# Fitting a nanobody to Peptidase P60

A tryptophan on a loop of the bacterial Peptidase P60 sat at the centre of this modelled binding site, surrounded by side chains from a nanobody's framework and all three of its binding loops, the CDRs. All the structures and outcomes here were predicted by computer, and none was measured in an experiment.

Target sequence: MYRKLLLSLLTLLLAACSSTPEPPPAPRQSSAFDGFYQQWRGVPYRMGGASRAGLDCSAFTQLAYSQVLGFNLPRTTESQASIGKPVDRYRLQHGDLVFFKTGWQQYHVGVYTGAGEFIHASTSKGVIRSRLDNVYWNSRYWQARRVTQ

Starting nanobody: EVQLVESGGGLVKPGGSLRLSCAASGFTFSNYDMAWFRQAPGKEREFVSAILWNGFTDYADSVKGRFTISRDNAKNSLYLQMNSLRAEDTAVYYCAAQNGYTGETATVRTPDYWGQGTLVTVSS

Here is the predicted structure of the unmutated complex.
């Protein structure tokens, strides 16, 4: 009786040993902003706004830097565009600020998140992820800044 | 010395067309954002249209679909094609230039250079 139970337990243990290795993926630099983006995606654009009811492009980058990096950016796009060090477009890294000219003396800002992508508060779509090589954004690209380090 | 010289203004009937030109000298034209402004009698100078150093265009809502801005970097020239003109388009039109490549300034500022203006009168 217990000999048959021992054999059943051994076969069960051998089957159970076949499982499961799901180590958590190693965190990457891109994941530092992915959590922030998921919390804020779809929040509408509002000029001068700084809340979940609506925010503008420089408020979005300000919140991202405060929450993700513990760093206080200036409030306006124009002020953000003058801080840190210039970065060549071909040397962008996660967290770099990317700036666009959207009209005569009209500016826009987002946070580069790698792989040619940036997160920002779009005037038409709210908080979204966009591509730098998208025709609209590529034609309006102005500069990039590395604020930290 | 920098110069911006507008031409092509004149008297035109409502619904008519004019083409303005701005000849630029004294700076690297292809590095500059270029714009048209206008000023009606007794009114403030207002934005009409811009074409940035990279070719992106911007228009005031009042002129969208009627005006077309363009540039020719080989001729150092800025243009404004004005179609379907209305009485409210009557103004002195000014060419303006601003360096588009400065990485050190991101603050909104007055344009670096202004032309002297060309008069457009839309009247029957």
């Amino acid at each position: 009786m217990y000999r048959k139970l021992l054999l059943s337990l051994l076969t069960l243990l051998l089957a159970a040993c076949s499982s499961t290795p799901e180590p958590p993926p190693a965190p990457r630099q891109s994941s530092a902003f992915d959590g922030f983006y998921q919390q804020w995606r779809g929040v509408p654009y509002r000029m001068g706004g700084a809340s979940r009811a609506g925010l503008d492009c420089s408020a979005f980058t300000q919140l991202a830097y405060s929450q993700v990096l513990g760093f206080n950016l200036p409030r306006t796009t124009e002020s953000q565009a003058s801080i840190g060090k210039p970065v060549d477009r071909y040397r962008l890294q996660h967290g770099d600020l990317v700036f666009f000219k959207t009209g005569w003396q009209q500016y826009h800002v987002g946070v580069y998140t790698g792989a040619g992508e940036f997160i920002h508060a779009s005037t038409s779509k709210g908080v979204i992820r966009s591509r730098l090589d998208n025709v609209y954004w590529n034609s309006r690209y102005w500069q990039a800044r590395r604020v930290t380090q | 010395e920098v110069q911006l010289v507008e031409s092509g203004g004149g008297l035109v009937k409502p619904g008519g067309s004019l083409r303005l030109s701005c000849a630029a000298s004294g700076f690297t034209f292809s590095n500059y954002d270029m714009a048209w402004f206008r000023q009606a009698p007794g009114k403030e100078r207002e934005f009409v249209s811009a074409i940035l150093w990279n070719g992106f265009t911007d228009y005031a809502d009042s002129v969208k679909g009627r005006f077309t801005i363009s540039r020719d970097n080989a001729k150092n020239s800025l243009y404004l094609q004005m179609n379907s003109l209305r009485a409210e388009d009557t103004a002195v039109y000014y060419c303006a230039a601003q360096n588009g490549y400065t990485g050190e300034t991101a603050t909104v500022r007055t344009p670096d250079y202004w032309g002297q203006g060309t008069l457009v009168t839309v009247s029957s």

Residues are numbered sequentially along each chain, not by an antibody scheme. Each design was made from the best one so far, the incumbent, and compared with it.

## The CDR3 edge and the tryptophan pocket

Thr105→Tyr changed a CDR3 residue that had no steady contact with the target. The design came out about level in the prediction and was not kept. The tyrosine found no lasting partner either. Elsewhere, binder Arg109 gained a salt bridge to target Glu78, while binder Val108 lost touch with target Gln105.

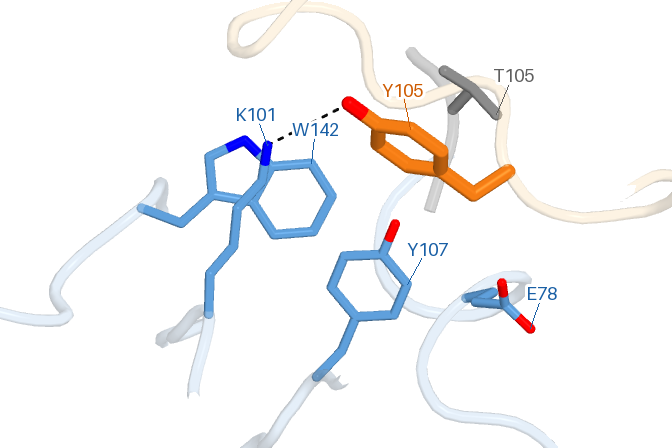
Thr105→Tyr is shown with the old side chain in gray, the new one in orange, and target Glu78, Lys101, Tyr107 and Trp142 in blue. The close-ups each come from a single predicted structure, whose polar contacts are dashed; the text follows the consensus of the predictions, so the two can differ.

In CDR1, Ala35→Leu enlarged a residue that lay against the central tryptophan, target Trp104. This design fell far behind, with no reliable binding pose. Alanine's lone methyl group probably left room for the ring that leucine did not.

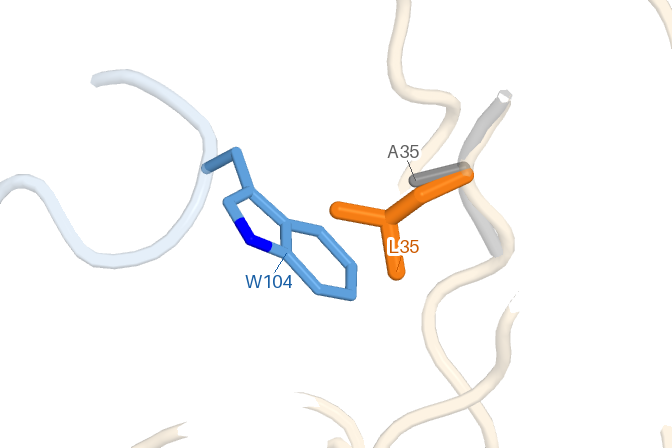
Ala35→Leu is overlaid on the incumbent's pose beside target Trp104.

## CDR2 and its neighbours

Trp53→Leu replaced a CDR2 ring that rested on target Lys101 and Trp142. The prediction put it far behind the incumbent and could not place the nanobody with confidence. Leucine may have been too small to span both partners.

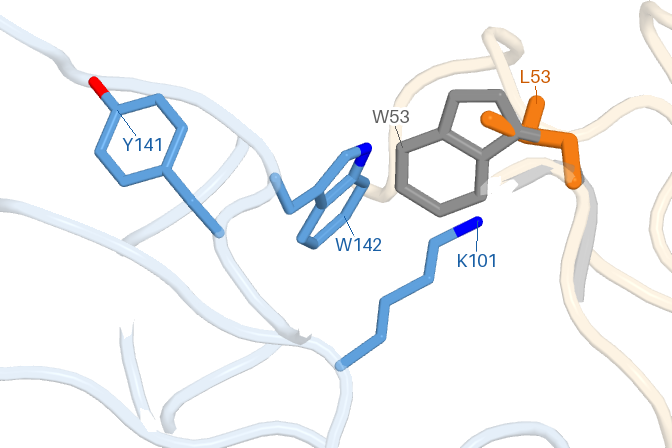
Trp53→Leu is overlaid on the incumbent's pose near target Lys101, Tyr141 and Trp142.

Next door, Leu52→Lys altered a side chain that leaned on target Lys101. It came out far behind, and no convincing complex emerged. A likely cause was the exchange of a hydrophobic contact for two positive charges side by side.

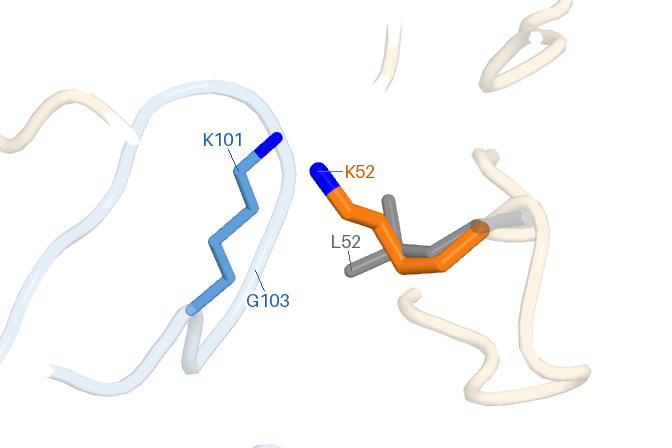
Leu52→Lys is overlaid on the incumbent's pose by target Lys101 and Gly103.

Phe56→Trp widened the CDR2 ring lying against target Thr102 and Arg140. The design finished behind, its pose uncertain. Perhaps the larger ring did not fit the surface that phenylalanine covered.

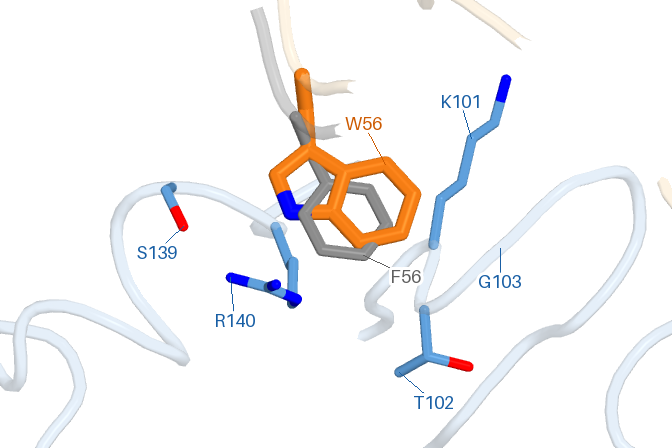
Phe56→Trp appears with target residues including Thr102 and Arg140.

Asn54→Gly removed a CDR2 side chain that hydrogen-bonded to the backbone of target Ser139. The prediction was essentially a tie, so the incumbent stayed. Glycine made no steady contact, and binder Trp53 and Val108 lost their respective contacts with target Lys101 and Gln105. The hydrogen bond apparently counted for little, unless glycine's flexibility offset its loss.

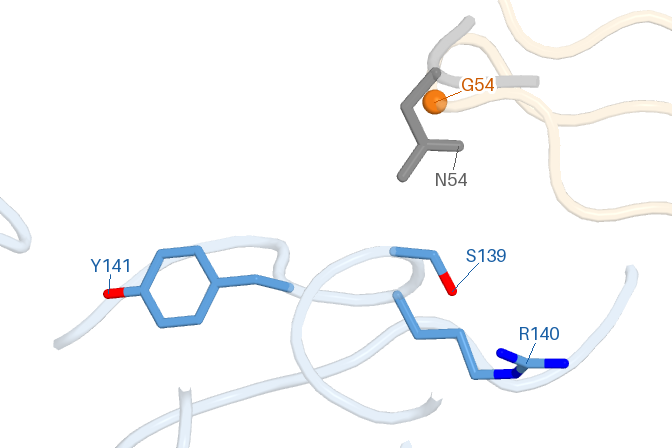
Asn54→Gly is shown beside target Ser139, Arg140 and Tyr141.

Ala50→Met lengthened a CDR2 residue touching target Trp104. This one landed far behind, without a dependable pose. As at binder position 35, extra bulk probably took up the space the tryptophan needed.

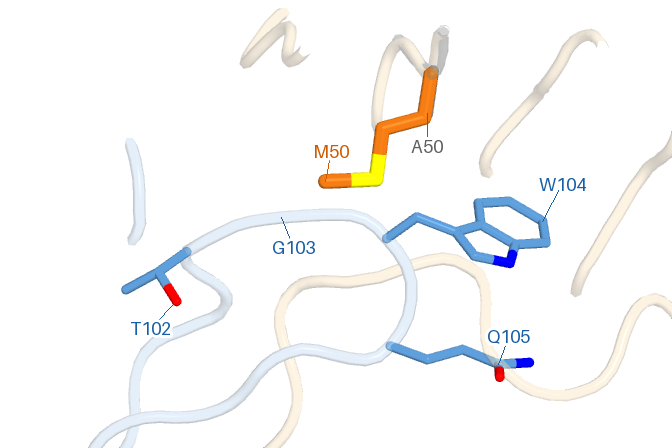
Ala50→Met is overlaid on the incumbent's pose along target Thr102 to Gln105.

## Around the target's lysine and tryptophans

Thr105→Glu put a negative charge at the CDR3 position where threonine had no steady partner. It came out behind, and the model was unsure of the pose. The contacts did not explain why, especially as tyrosine had been tolerated here.

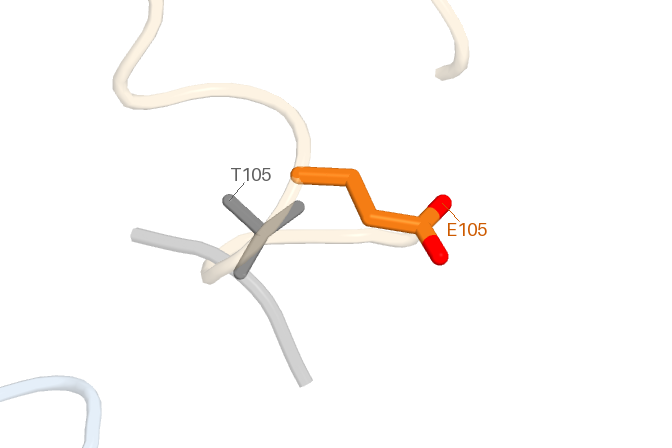
Thr105→Glu is overlaid on the incumbent's pose, with no target residue close enough to draw.

Trp53→Tyr substituted a smaller aromatic for the ring that met target Lys101 and Trp142. The design trailed the incumbent, though not as heavily as the leucine version had, and it too lacked a trustworthy pose. A flat ring may have done part of the job, with tryptophan's broader face needed for the rest.

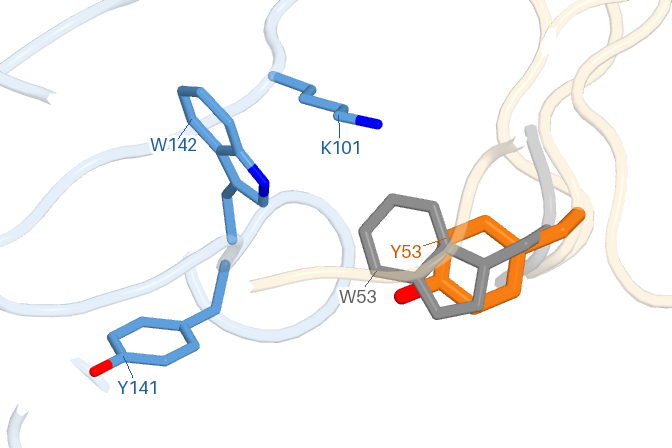
Trp53→Tyr appears with target Lys101, Tyr141 and Trp142.

In CDR1, Asp33→Gln neutralized a residue that formed a salt bridge with target Lys101 and touched target Trp104. The prediction left it far behind, with no secure placement. Losing the charge pair was the likeliest reason, although glutamine's extra length could also have mattered.

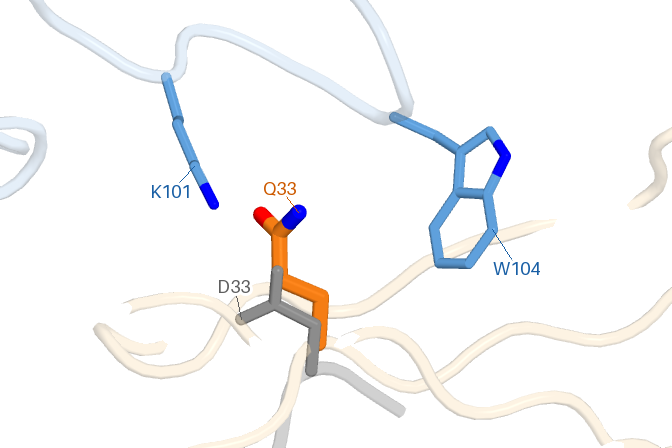
Asp33→Gln is shown with target Lys101 and Trp104.

Ala35→Phe put an aromatic ring where the binder's methyl group had met target Trp104. It came out far behind and gave no credible pose. Aromatic rings can stack well, but the leucine and phenylalanine results together suggested that there was no room here.

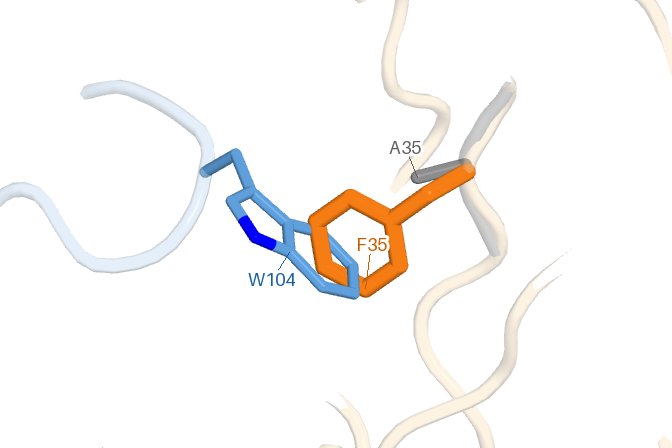
Ala35→Phe is overlaid on the incumbent's pose next to target Trp104.

Phe56→Asp swapped the ring against target Thr102 and Arg140 for a short acid. The design fell behind, and its pose was too uncertain to show any pairing with the arginine. Since tryptophan had also lost, this spot seemed to prefer a nonpolar ring of phenylalanine's size.

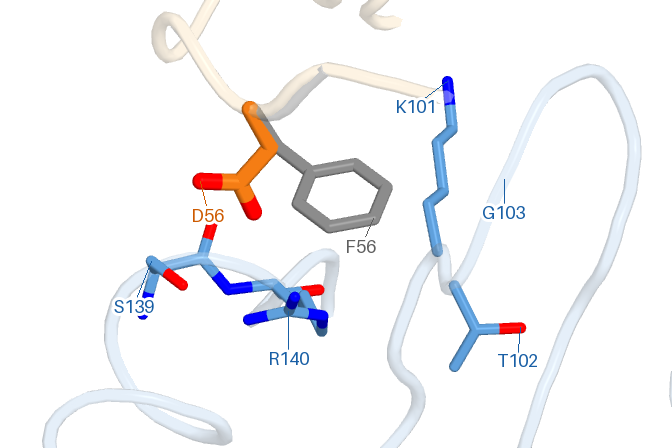
Phe56→Asp is overlaid on the incumbent's pose near target Thr102, Ser139 and Arg140.

## Along the face of CDR3

Gly103→Val added a side chain to a CDR3 residue that only grazed target Gln143 and Arg145. It came out ahead in the prediction and became the incumbent. The valine settled against target Glu78 and Trp142. Binder Arg109 also gained a salt bridge to that glutamate and a hydrogen bond to the backbone of target Gln105, which binder Val108 stopped touching. Valine plausibly filled a gap and steadied the loop.

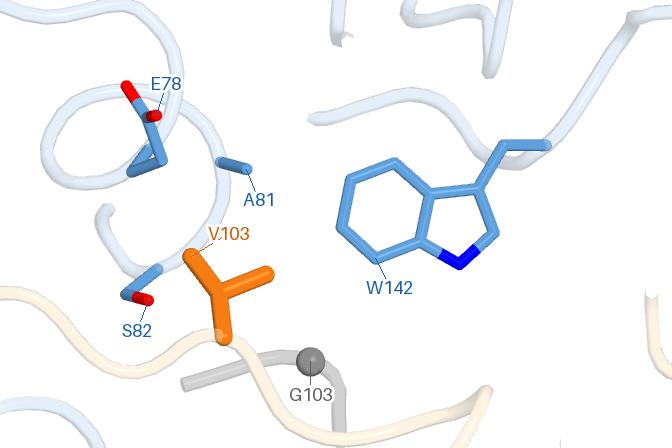
Gly103→Val is shown in the new pose with target Glu78, Ala81, Ser82 and Trp142.

On that background, Val108→Ile extended a CDR3 residue that no longer had a steady target contact. The two designs ran about even, and valine stayed. Isoleucine found no partner either, which may explain the tie, although binder Arg109 lost its hydrogen bond to the backbone of target Gln105.

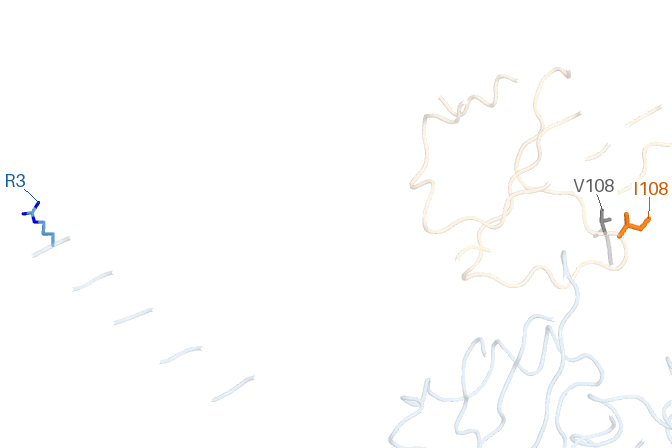
Val108→Ile appears with target Arg3.

Gly100→Ala added a methyl group to a CDR3 residue whose backbone hydrogen-bonded to target Lys101. This design moved ahead, and the mutation was carried forward with Val103. The alanine's backbone kept that bond and made another to target Trp142. Because alanine is less flexible than glycine, it may have held the loop in a shape suited to both.

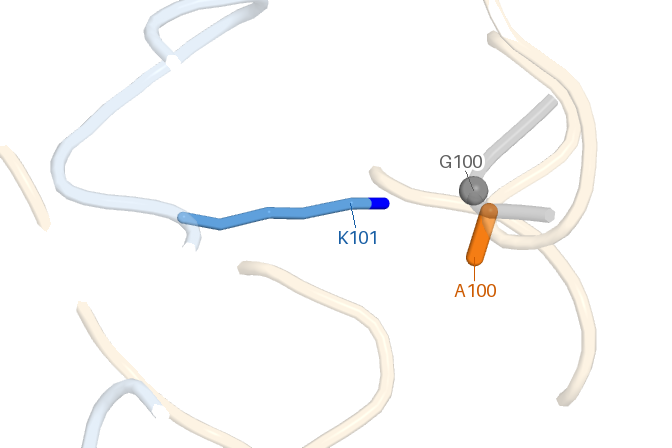
Gly100→Ala is shown beside target Lys101.

Arg109→Ser shortened the CDR3 residue that lay against target Glu78, formed a salt bridge with it and hydrogen-bonded to the backbone of target Gln105. The prediction placed it behind, so arginine remained. Serine made a hydrogen bond to target Gln105 but no longer reached the glutamate, suggesting that the long, charged side chain was useful.

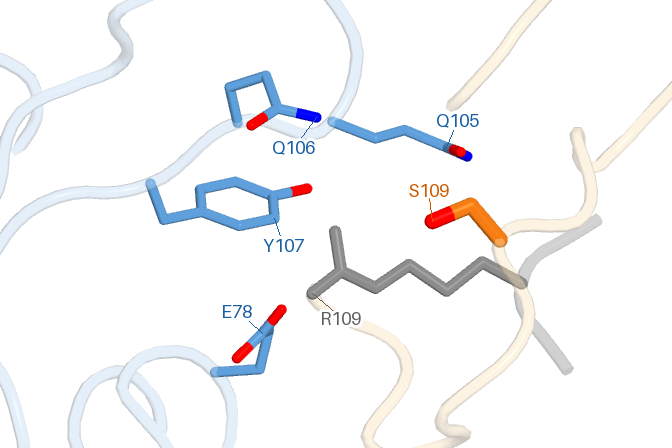
Arg109→Ser appears with target Glu78, Gln105, Gln106 and Tyr107.

Glu104→Pro replaced a CDR3 acid that only brushed target Glu78. It came out ahead and took over as the incumbent. The proline rested against target Gln105. That contact, a stiffer loop and the removal of a negative charge near the target's glutamate could each have helped.

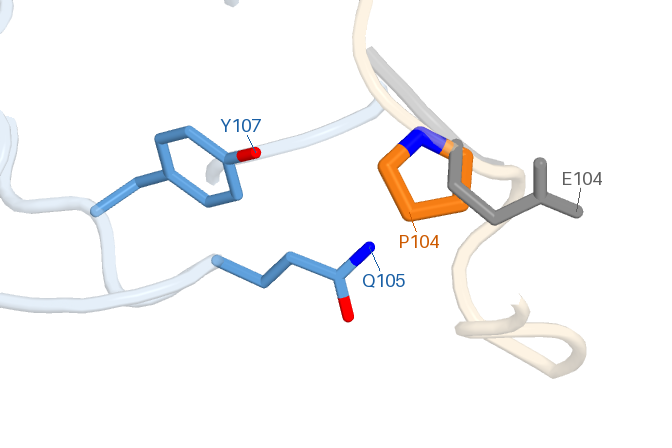
Glu104→Pro is shown with target Gln105 and Tyr107.

## The whole interface

The best design combined Gly100→Ala, Gly103→Val and Glu104→Pro, all in CDR3. It came out far ahead of the starting nanobody in the prediction, though confidence in its modelled interface was only moderate.

Final sequence: EVQLVESGGGLVKPGGSLRLSCAASGFTFSNYDMAWFRQAPGKEREFVSAILWNGFTDYADSVKGRFTISRDNAKNSLYLQMNSLRAEDTAVYYCAAQNAYTVPTATVRTPDYWGQGTLVTVSS

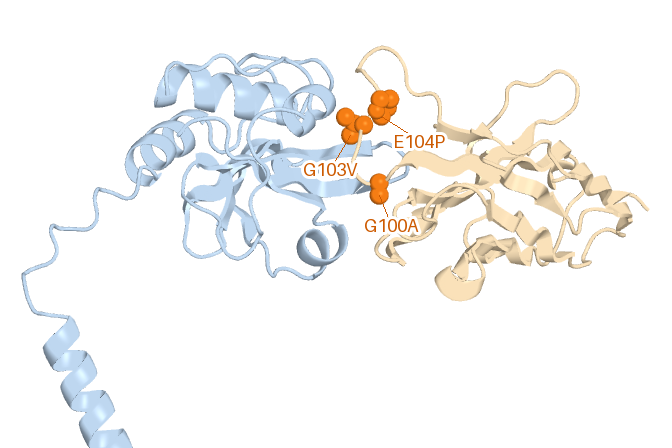
The final complex is shown with the target in pale blue, the binder in pale orange and the side chains that differ from the start as orange spheres.

The predictions favored a binder that left room for target Trp104, with small alanines at positions 35 and 50. Binder Phe37, Phe47, Gln98 and Pro111 also lined that pocket but were never varied. Around target Lys101, the preferred binder residues were acidic Asp33, hydrophobic Leu52 and broad Trp53, which also reached target Trp142. Binder Phe56 suited the patch formed by target Thr102 and Arg140.

In CDR3, the predictions favored compact, less flexible residues in Ala100, Val103 and Pro104, along with positive Arg109 facing target Glu78. They went against bulk in the tryptophan pocket, a neutral replacement at 33, a positive charge at 52, smaller side chains at 53 and 109, a larger ring at 56, and an acid at 56 or 105.